# Changes to a minibinder against a bacterial RNA methyltransferase

The target is a bacterial RNA methyltransferase.

Target sequence: MADLYLALLHHPVYDKNGAVVTTAVTNMDVHDLGRLARTYEVRAVYVATPVPTLRRLVDRIMRHWDTGPGATYNHTRKEALALVRLSTDLDAAIADIEREAGVLPRLIATTAREGGRRLSSTEFRRRLAEPGRPELLILGTGWGLTEDVIGRADDVLEPIRGVSGWNHLSVRSAAAIILDRARGDR

Starting binder sequence: MKGIEMEVFPLNHEDEQAIQIEIEDEDGDVDKLDKEAKKIVKVAKKFAKENGVSVQVEVYKDKDEETGKPFYILQIIVANAEELAEIIKKELGQ

This is the structural model for those sequences.
């Protein structure tokens, strides 16, 4: 199997008005993505933000998992958080993967926007099942990845569609669906 | 005397935002940090109750590795977070 990595970008992303912004990193983002990574054999999840106070928050969340006095330790949570890595930006995440794997990863962007050539979930799953370059799935918070980030990608994954055509899932829900399609037991 | 940094960040597609707060004390007085953090939490919970919205507050205690001085990180997730941030600023004399 090819190695699969995730990058959750908090910057650069769009807000609802199309401005480029930085979104907050939350405790739930870190924990939910870590658990997803553990479940679907994601090699690492990069939580990417250039904002120092948000990086300090992530770092503190990750360090929180020593067994404290008088508290019941959750071993599952510690195992999940071991897969979370802090990064300043997408380039730092790519560089860390290259250092670890010895080769640049294939970049897979995500978008809710229609049009253009898309990598199907079926093809992504098939490619991941075989030996190959590491694959980096790039997720954007807010109203999505900027066009500059999407333009850097080797592939753009097909959008998630329900029967209604409404497509405004949270990034954590989108990640879960994408990962299950890519590496679910079916 | 000072040492409060506060910024509001958007979240995903939600109408909630995060208020990111760091507090420190010139003398490294943990009791002052505890009092300040409790005051912020109380103001946030009062705001949420008065506006009929949910609020999530996380408080993390940390220290600067170079100076050894304590600082606290707070994150408040709430609707109308910009209004709450202004209320917190006024309560803390900012």
């Amino acid at each position: 199997m090819a190695d699969l990595y995730l990058a959750l970008l908090h910057h650069p992303v769009y807000d609802k008005n199309g401005a480029v912004v930085t979104t907050a990193v939350t405790n739930m983002d870190v924990h939910d993505l870590g658990r997803l990574a553990r479940t679907y054999e994601v090699r690492a999840v990069y939580v990417a933000t250039p904002v120092p106070t948000l990086r300090r928050l992530v770092d503190r969340i990750m360090r929180h998992w020593d067994t404290g006095p008088g508290a019941t330790y959750n071993h599952t949570r510690k195992e999940a958080l071991a897969l979370v890595r802090l990064s300043t930006d997408l380039d730092a995440a790519i560089a860390d993967i290259e250092r670890e794997a010895g080769v640049l990863p294939r970049l897979i962007a995500t978008t809710a926007r229609e049009g253009g050539r898309r990598l199907s979930s079926t093809e992504f799953r098939r490619r991941l099942a075989e030996p190959g370059r590491p694959e980096l799935l790039i997720l954007g918070t807010g109203w999505g990845l900027t066009e500059d980030v999407i333009g850097r990608a080797d592939d753009v994954l097909e959008p998630i569609r329900g029967v209604s055509g409404w497509n405004h899932l949270s990034v954590r829900s989108a990640a879960a669906i994408i990962l299950d399609r890519a590496r679910g037991d079916r | 005397m000072k040492g409060i940094e506060m910024e509001v960040f958007p979240l995903n597609h939600e109408d909630e935002q995060a208020i990111q707060i760091e507090i420190e004390d010139e003398d490294g007085d943990v009791d002052k940090l505890d009092k300040e953090a409790k005051k912020i939490v109380k103001v946030a919970k009062k705001f949420a109750k008065e506006n009929g919205v949910s609020v999530q507050v996380e408080v993390y205690k940390d220290k600067d590795e170079e100076t050894g001085k304590p600082f606290y990180i707070l994150q408040i997730i709430v609707a109308n977070a910009e209004e709450l941030a202004e209320i917190i600023k006024k309560e803390l004399g900012q």

All complexes here are computer models, and the binding outcomes drawn from them are predictions, not measurements.

## The binder's first two strands and their connecting loop

Round 1 makes the change A18M, and predicted affinity decreases sharply. Ala18, on the binder's second strand, only grazes target Ala24. With methionine there, the binder cannot be placed reliably on the target, so there are no new contacts to interpret. The longer side chain may simply lack room.

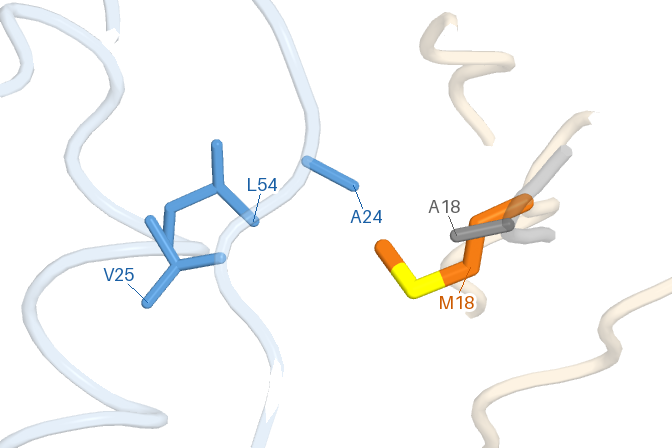
A18M near target Ala24, Val25 and Leu54, with the old side chain in gray, the new one in orange and target residues in blue. These views use one predicted model apiece and draw its polar contacts as dashes; the description keeps to bonds found in a majority of the models.

Round 2 applies F9V and D62N to the starting design, and the result is far inferior by the score. Phe9, on the binder's first strand, originally nestles among target Thr22, Ala24, Val51 and Leu54. Asp62, on its third strand, rests against target Arg60 and forms a salt bridge with Arg63. The variant gives no dependable complex. Either the smaller hydrophobic group or the lost charge could be responsible.

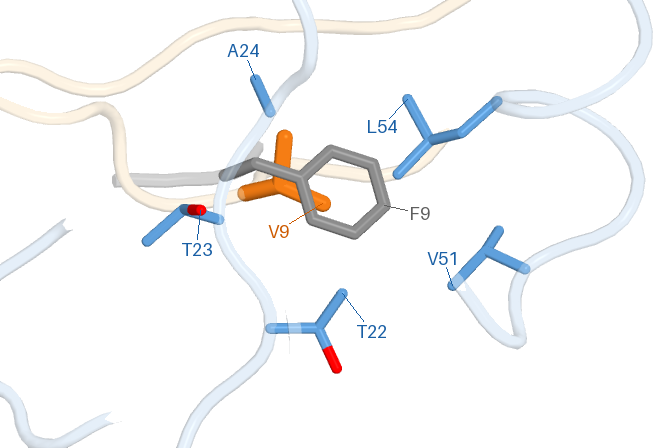
F9V among target Thr22, Thr23, Ala24, Val51 and Leu54.

In round 3, N12S, E22L and K61E together bring a large decrease in predicted affinity. Binder Ser12 preserves the asparagine's hydrogen bond to the backbone of target Gly142, and binder Glu61 preserves a main-chain hydrogen bond to target Arg60. Binder Leu22, however, gives up the glutamate's hydrogen bond to target Thr53 and its salt bridge with Arg56, and hardly reaches either. This is the likeliest cause, although the round does not isolate it.

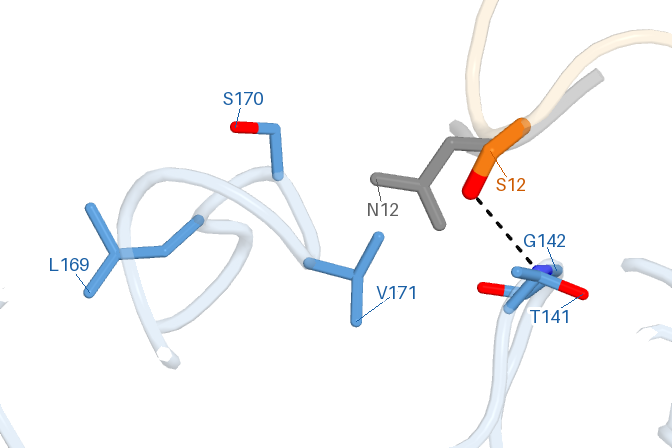
N12S beside target Thr141, Gly142, Leu169, Ser170 and Val171.

Round 4 pairs F9L with D62E and is far inferior to the starting design by the score. Leucine remains hydrophobic and glutamate remains acidic, yet the model finds no trustworthy binding arrangement. Chemical class alone is apparently insufficient at one or both positions, where ring shape or side-chain length may matter.

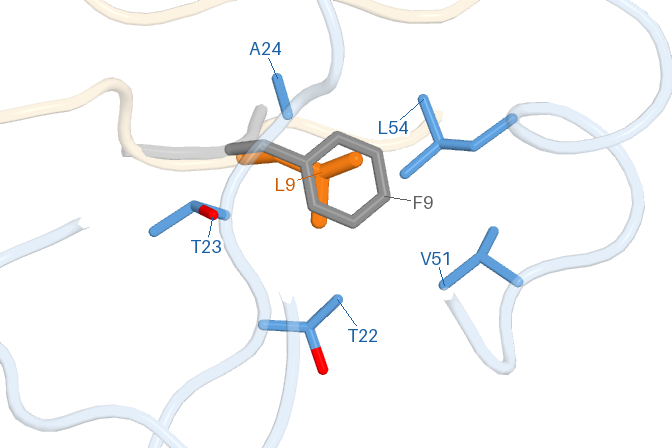
F9L among target Thr22, Thr23, Ala24, Val51 and Leu54.

With N12G alone in round 5, predicted affinity increases, and this becomes the best design so far. The binder loop loses the asparagine's hydrogen bond to target Gly142, and the glycine only skims target Thr23, Gly142 and Trp143. These contacts do not explain the gain. Glycine permits backbone angles that other residues disfavor, which might let the loop settle with less strain.

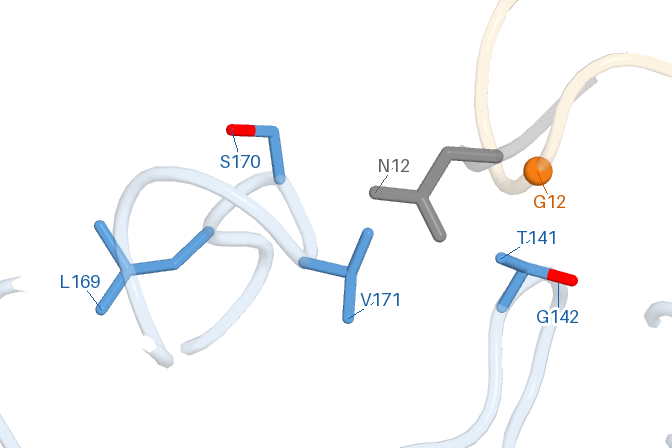
N12G beside target Thr141, Gly142, Leu169, Ser170 and Val171.

Round 6 adds H13K and E22D to that design, and predicted affinity decreases. Binder Lys13 still lies against target Trp143 and His168 but lacks the histidine's hydrogen bond to the Gly142 backbone. Binder Asp22 retains the hydrogen bond to target Thr53 and the salt bridge with Arg56, but, being one carbon shorter, no longer fits closely against them. Either loss could contribute.

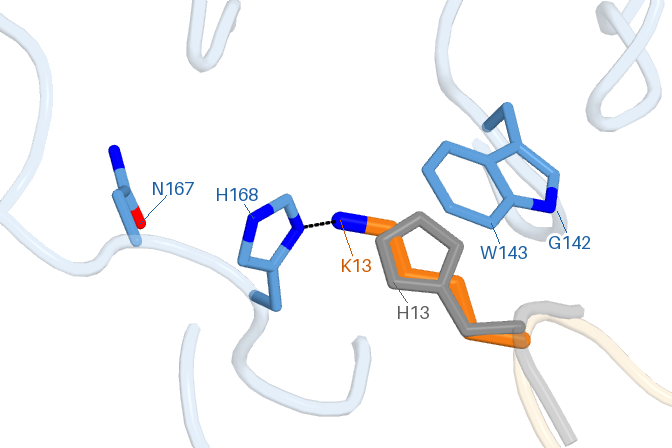
H13K beside target Gly142, Trp143, Asn167 and His168.

Round 7 tests F9S, which is far inferior to the best design so far by the score. Serine stays in contact with target Ala24 but leaves Thr22, Val51 and Leu54. Binder Gln20 and Glu22 also lose contacts with target Thr53. This single change suggests that the phenyl ring both covers a largely nonpolar patch and holds the neighboring strand against the target.

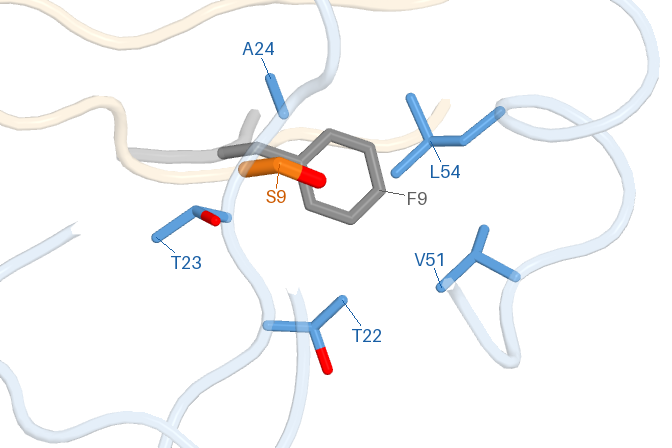
F9S among target Thr22, Thr23, Ala24, Val51 and Leu54.

## The binder's sheet and surrounding surface

Round 8 introduces E5K and E65K. Predicted affinity increases, and both changes join N12G in the best design so far. Binder Glu65, in a loop, has no lasting target contact, whereas Lys65 forms a salt bridge with target Asp59. On the binder's first strand, Glu5 only brushes target Arg56, and Lys5 puts a like charge near it. The new salt bridge or the shift in overall charge may outweigh that repulsion, but neither change can be credited separately.

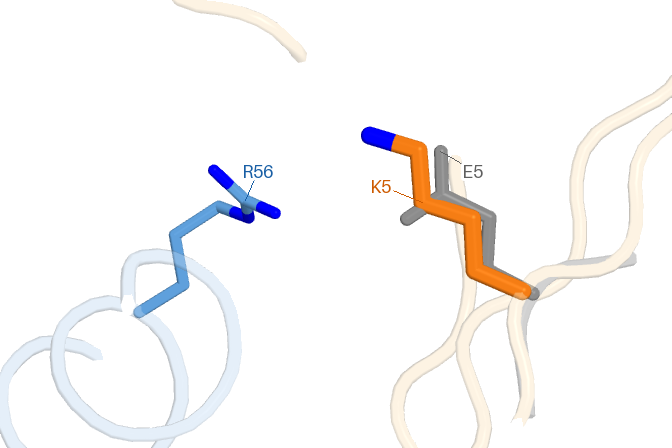
E5K next to target Arg56.

After A18R in round 9, predicted affinity decreases steeply. The arginine lies against target Ala24 and Thr26, making more contact than alanine does, and binder Asp64 gains a salt bridge with target Arg56. Binder Gln20 trades close packing against target Thr53 for a hydrogen bond to its backbone. The added contacts do not account for the decline, but together with A18M, the result implies that long side chains suit this position poorly.

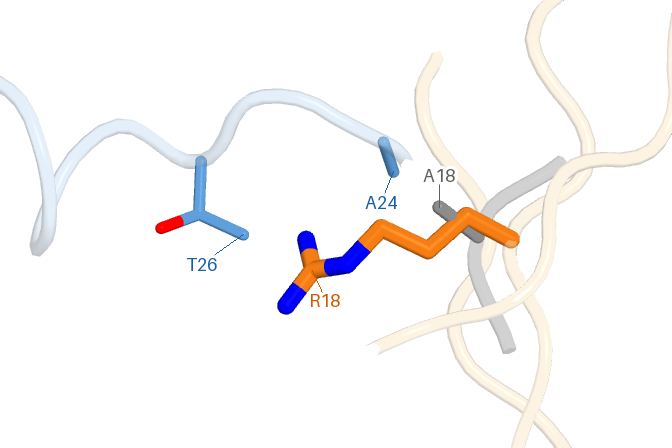
A18R beside target Ala24 and Thr26.

Round 10 combines H13F and K61R, leaving predicted affinity essentially unchanged, so neither is kept. Binder Phe13 loses the hydrogen bond to target Gly142 but stays against Trp143 and His168 and also reaches Ser170. A different flat ring can apparently serve here. Binder residue 61 bonds to target Arg60 through its main chain, which probably explains why that contact survives.

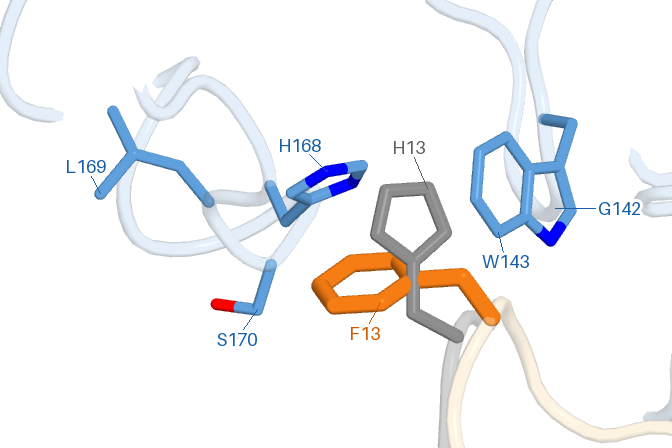
H13F beside target Gly142, Trp143, His168, Leu169 and Ser170.

The round 11 variant, E22D with E58Y, is inferior by the score. Binder Tyr58 touches target Asn27, as the glutamate does. Binder Asp22 again keeps its polar bonds to target Thr53 and Arg56 while losing the snug fit against them. Both rounds containing E22D decline, which points to the value of glutamate's extra length, although each includes another change.

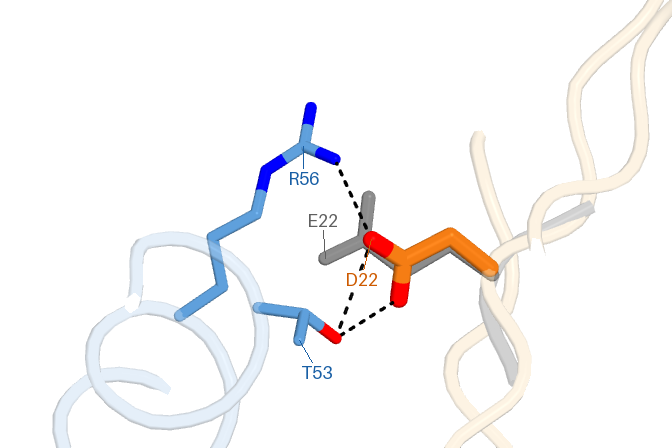
E22D facing target Thr53 and Arg56.

Round 12 makes E16R, E36K and L74I. The result is superior by the score, and all three are carried forward. These positions lie in a binder loop, the first helix and the fourth strand, respectively, and none contacts the target consistently before or after. The only gain is a hydrogen bond from binder Gln20 to the backbone of target Thr53. The benefit is presumably indirect, perhaps through overall charge or the binder's internal packing.

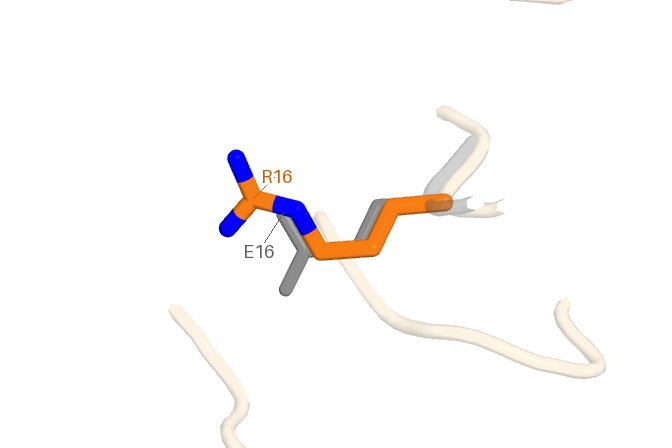
E16R, with no target residue near enough to be drawn.

## Contacts with target Asn27 and the helix bearing Arg56

Round 13 brings E22Q, Y60V and D62A, and predicted affinity decreases greatly. Binder Gln22 hydrogen-bonds to target Arg56 but forfeits the salt bridge and the bond to Thr53. Binder Val60 still meets target Leu57 and Arg60 but, unlike tyrosine, misses Ile61. Binder Ala62 cannot pair with target Arg63 and scarcely meets Arg60. The decline plausibly reflects these combined losses of charge pairing and surface contact along the target helix.

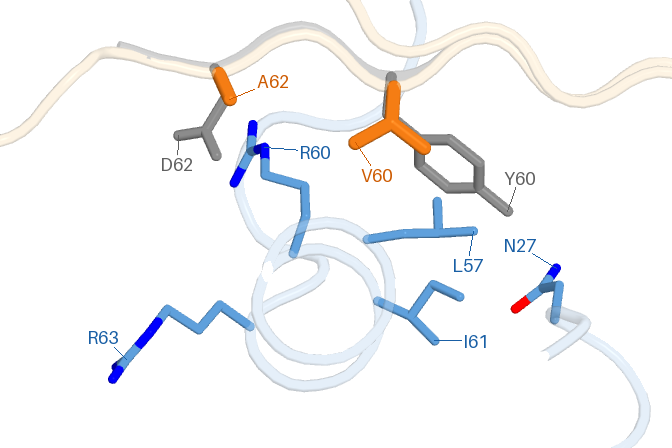
Y60V and D62A near target Asn27, Leu57, Arg60, Ile61 and Arg63.

Round 14 tests E58D, which is about level with the best design so far by the score and is not retained. The shorter side chain on the binder's third strand loses its contact with target Asn27, suggesting that this contact contributes little.

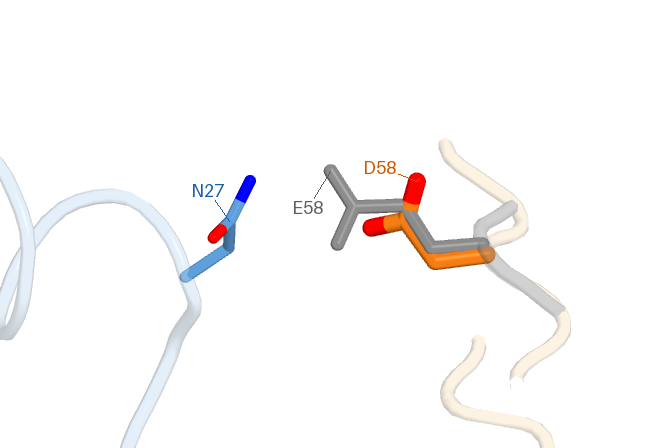
E58D near target Asn27.

In round 15, the combination of Q20D, E22N and Y60K is far inferior by the score. Binder Asp20 loses the glutamine's hydrogen bonds to target Thr53 and its close fit against Thr53 and Leu54. Binder Asn22 is left with only a hydrogen bond to target Arg56. Binder Lys60 maintains contact with target Leu57, Arg60 and Ile61 and bonds to Asn27, but brings positive charge to an arginine-rich helix. New hydrogen bonds elsewhere, including one from binder Glu7 to target Thr53, apparently fail to compensate.

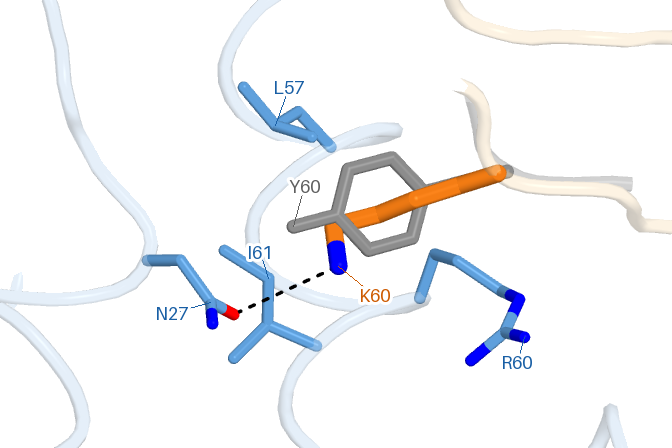
Y60K among target Asn27, Leu57, Arg60 and Ile61.

Round 16 neutralizes two acids with E14Q and E58Q. Predicted affinity stays about the same, and the best design so far stands. Binder residue 14 loses a faint contact with target Trp143, and Gln58 only grazes target Asn27, so both positions appear peripheral. Binder Glu22 also sits less closely against target Arg56, so that packing alone is unlikely to explain the E22D results.

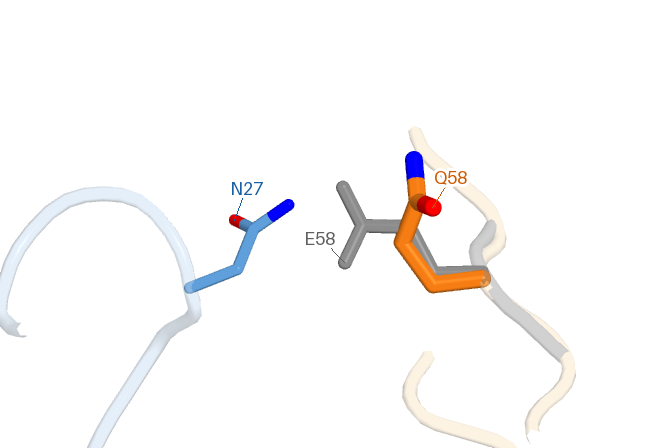
E58Q near target Asn27.

## The target loop around Ala24

Round 17 introduces P10V, G12S and Q20F, and predicted affinity decreases. Binder Pro10 lies along target Val21, Thr22 and Thr23 and shares a main-chain hydrogen bond with Ala24, whereas Val10 keeps none of this. The binder shifts, so that its Ser12 takes over the bond and its Phe9 leaves target Thr22 and Ala24. Binder Phe20 meets target Ala24, Leu54 and Leu57 but lacks the hydrogen bonds to Thr53. The new alignment seems less favorable despite added nonpolar contacts from binder Leu11.

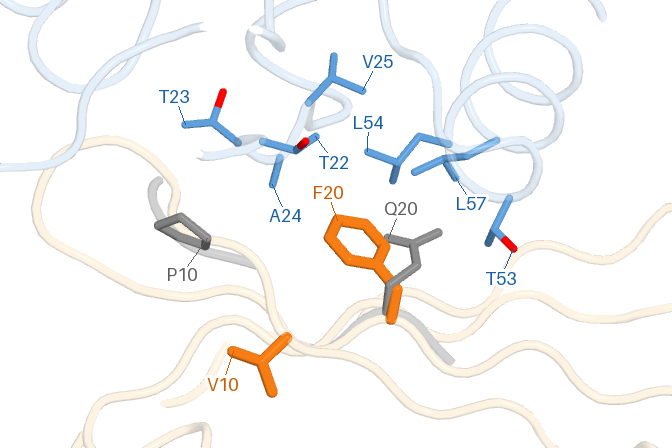
Q20F and P10V near target Thr22 to Val25, Thr53, Leu54 and Leu57.

With F9Y, G12L and A18Q, round 18 is far inferior by the score. The modeled complex is too uncertain for its contacts to be read. Tyrosine would bring a hydroxyl to the patch around target Val51 and Leu54, while the other changes enlarge small binder residues that only skim the target. Crowding is plausible, but it cannot be assigned to one change.

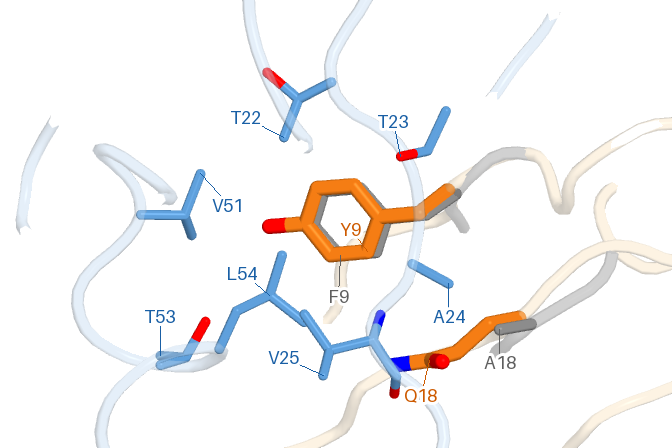
F9Y and A18Q near target Thr22 to Val25, Val51, Thr53 and Leu54.

## The interface as a whole

The best design overall comes from round 12 and carries E5K, N12G, E16R, E36K, E65K and L74I. It is far superior to the starting design by the score, and its interface is predicted with confidence.

Final binder sequence: MKGIKMEVFPLGHEDRQAIQIEIEDEDGDVDKLDKKAKKIVKVAKKFAKENGVSVQVEVYKDKDKETGKPFYIIQIIVANAEELAEIIKKELGQ

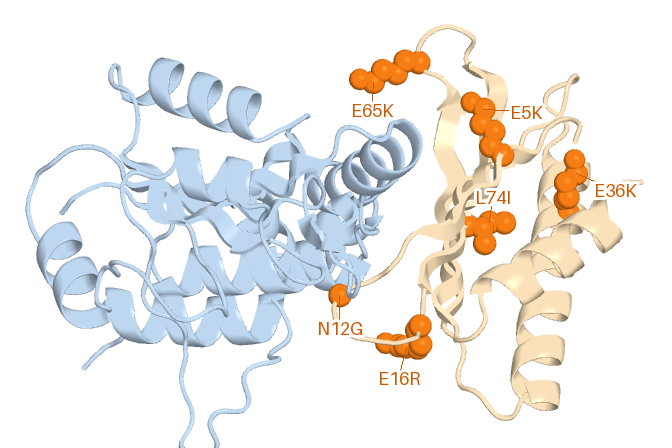
The final complex, with the target in pale blue, the binder in pale orange and side chains that differ from the start as orange spheres.

Against the target's loops, the predictions favor a binder with phenylalanine at position 9, spanning target Thr22, Ala24, Val51 and Leu54, and probably proline at position 10, pairing with the target backbone. They also favor alanine at binder position 18 and glycine at 12. Position 13 appears to accept histidine or phenylalanine against target Trp143 and His168.

Along the target helix, the favored binder offers Gln20 and Glu22 to target Thr53, the acids Glu22 and Asp62 to target Arg56 and Arg63, and the broad ring of Tyr60 to target Leu57, Arg60 and Ile61. These preferences rest on combined changes. Binder Phe71 and Ile73 also line this helix, and binder Gln75 bonds to the backbone of target Val25, but none of these is varied.

Binder positions 14 and 58 appear tolerant. Replacing outlying acids with basic residues accompanies two increases in predicted affinity, although the salt bridge from binder Lys65 to target Asp59 is absent from the final interface. The predictions argue against shrinking binder Phe9, placing a long side chain at position 18, or shortening or neutralizing the acids that form salt bridges with the target's arginines.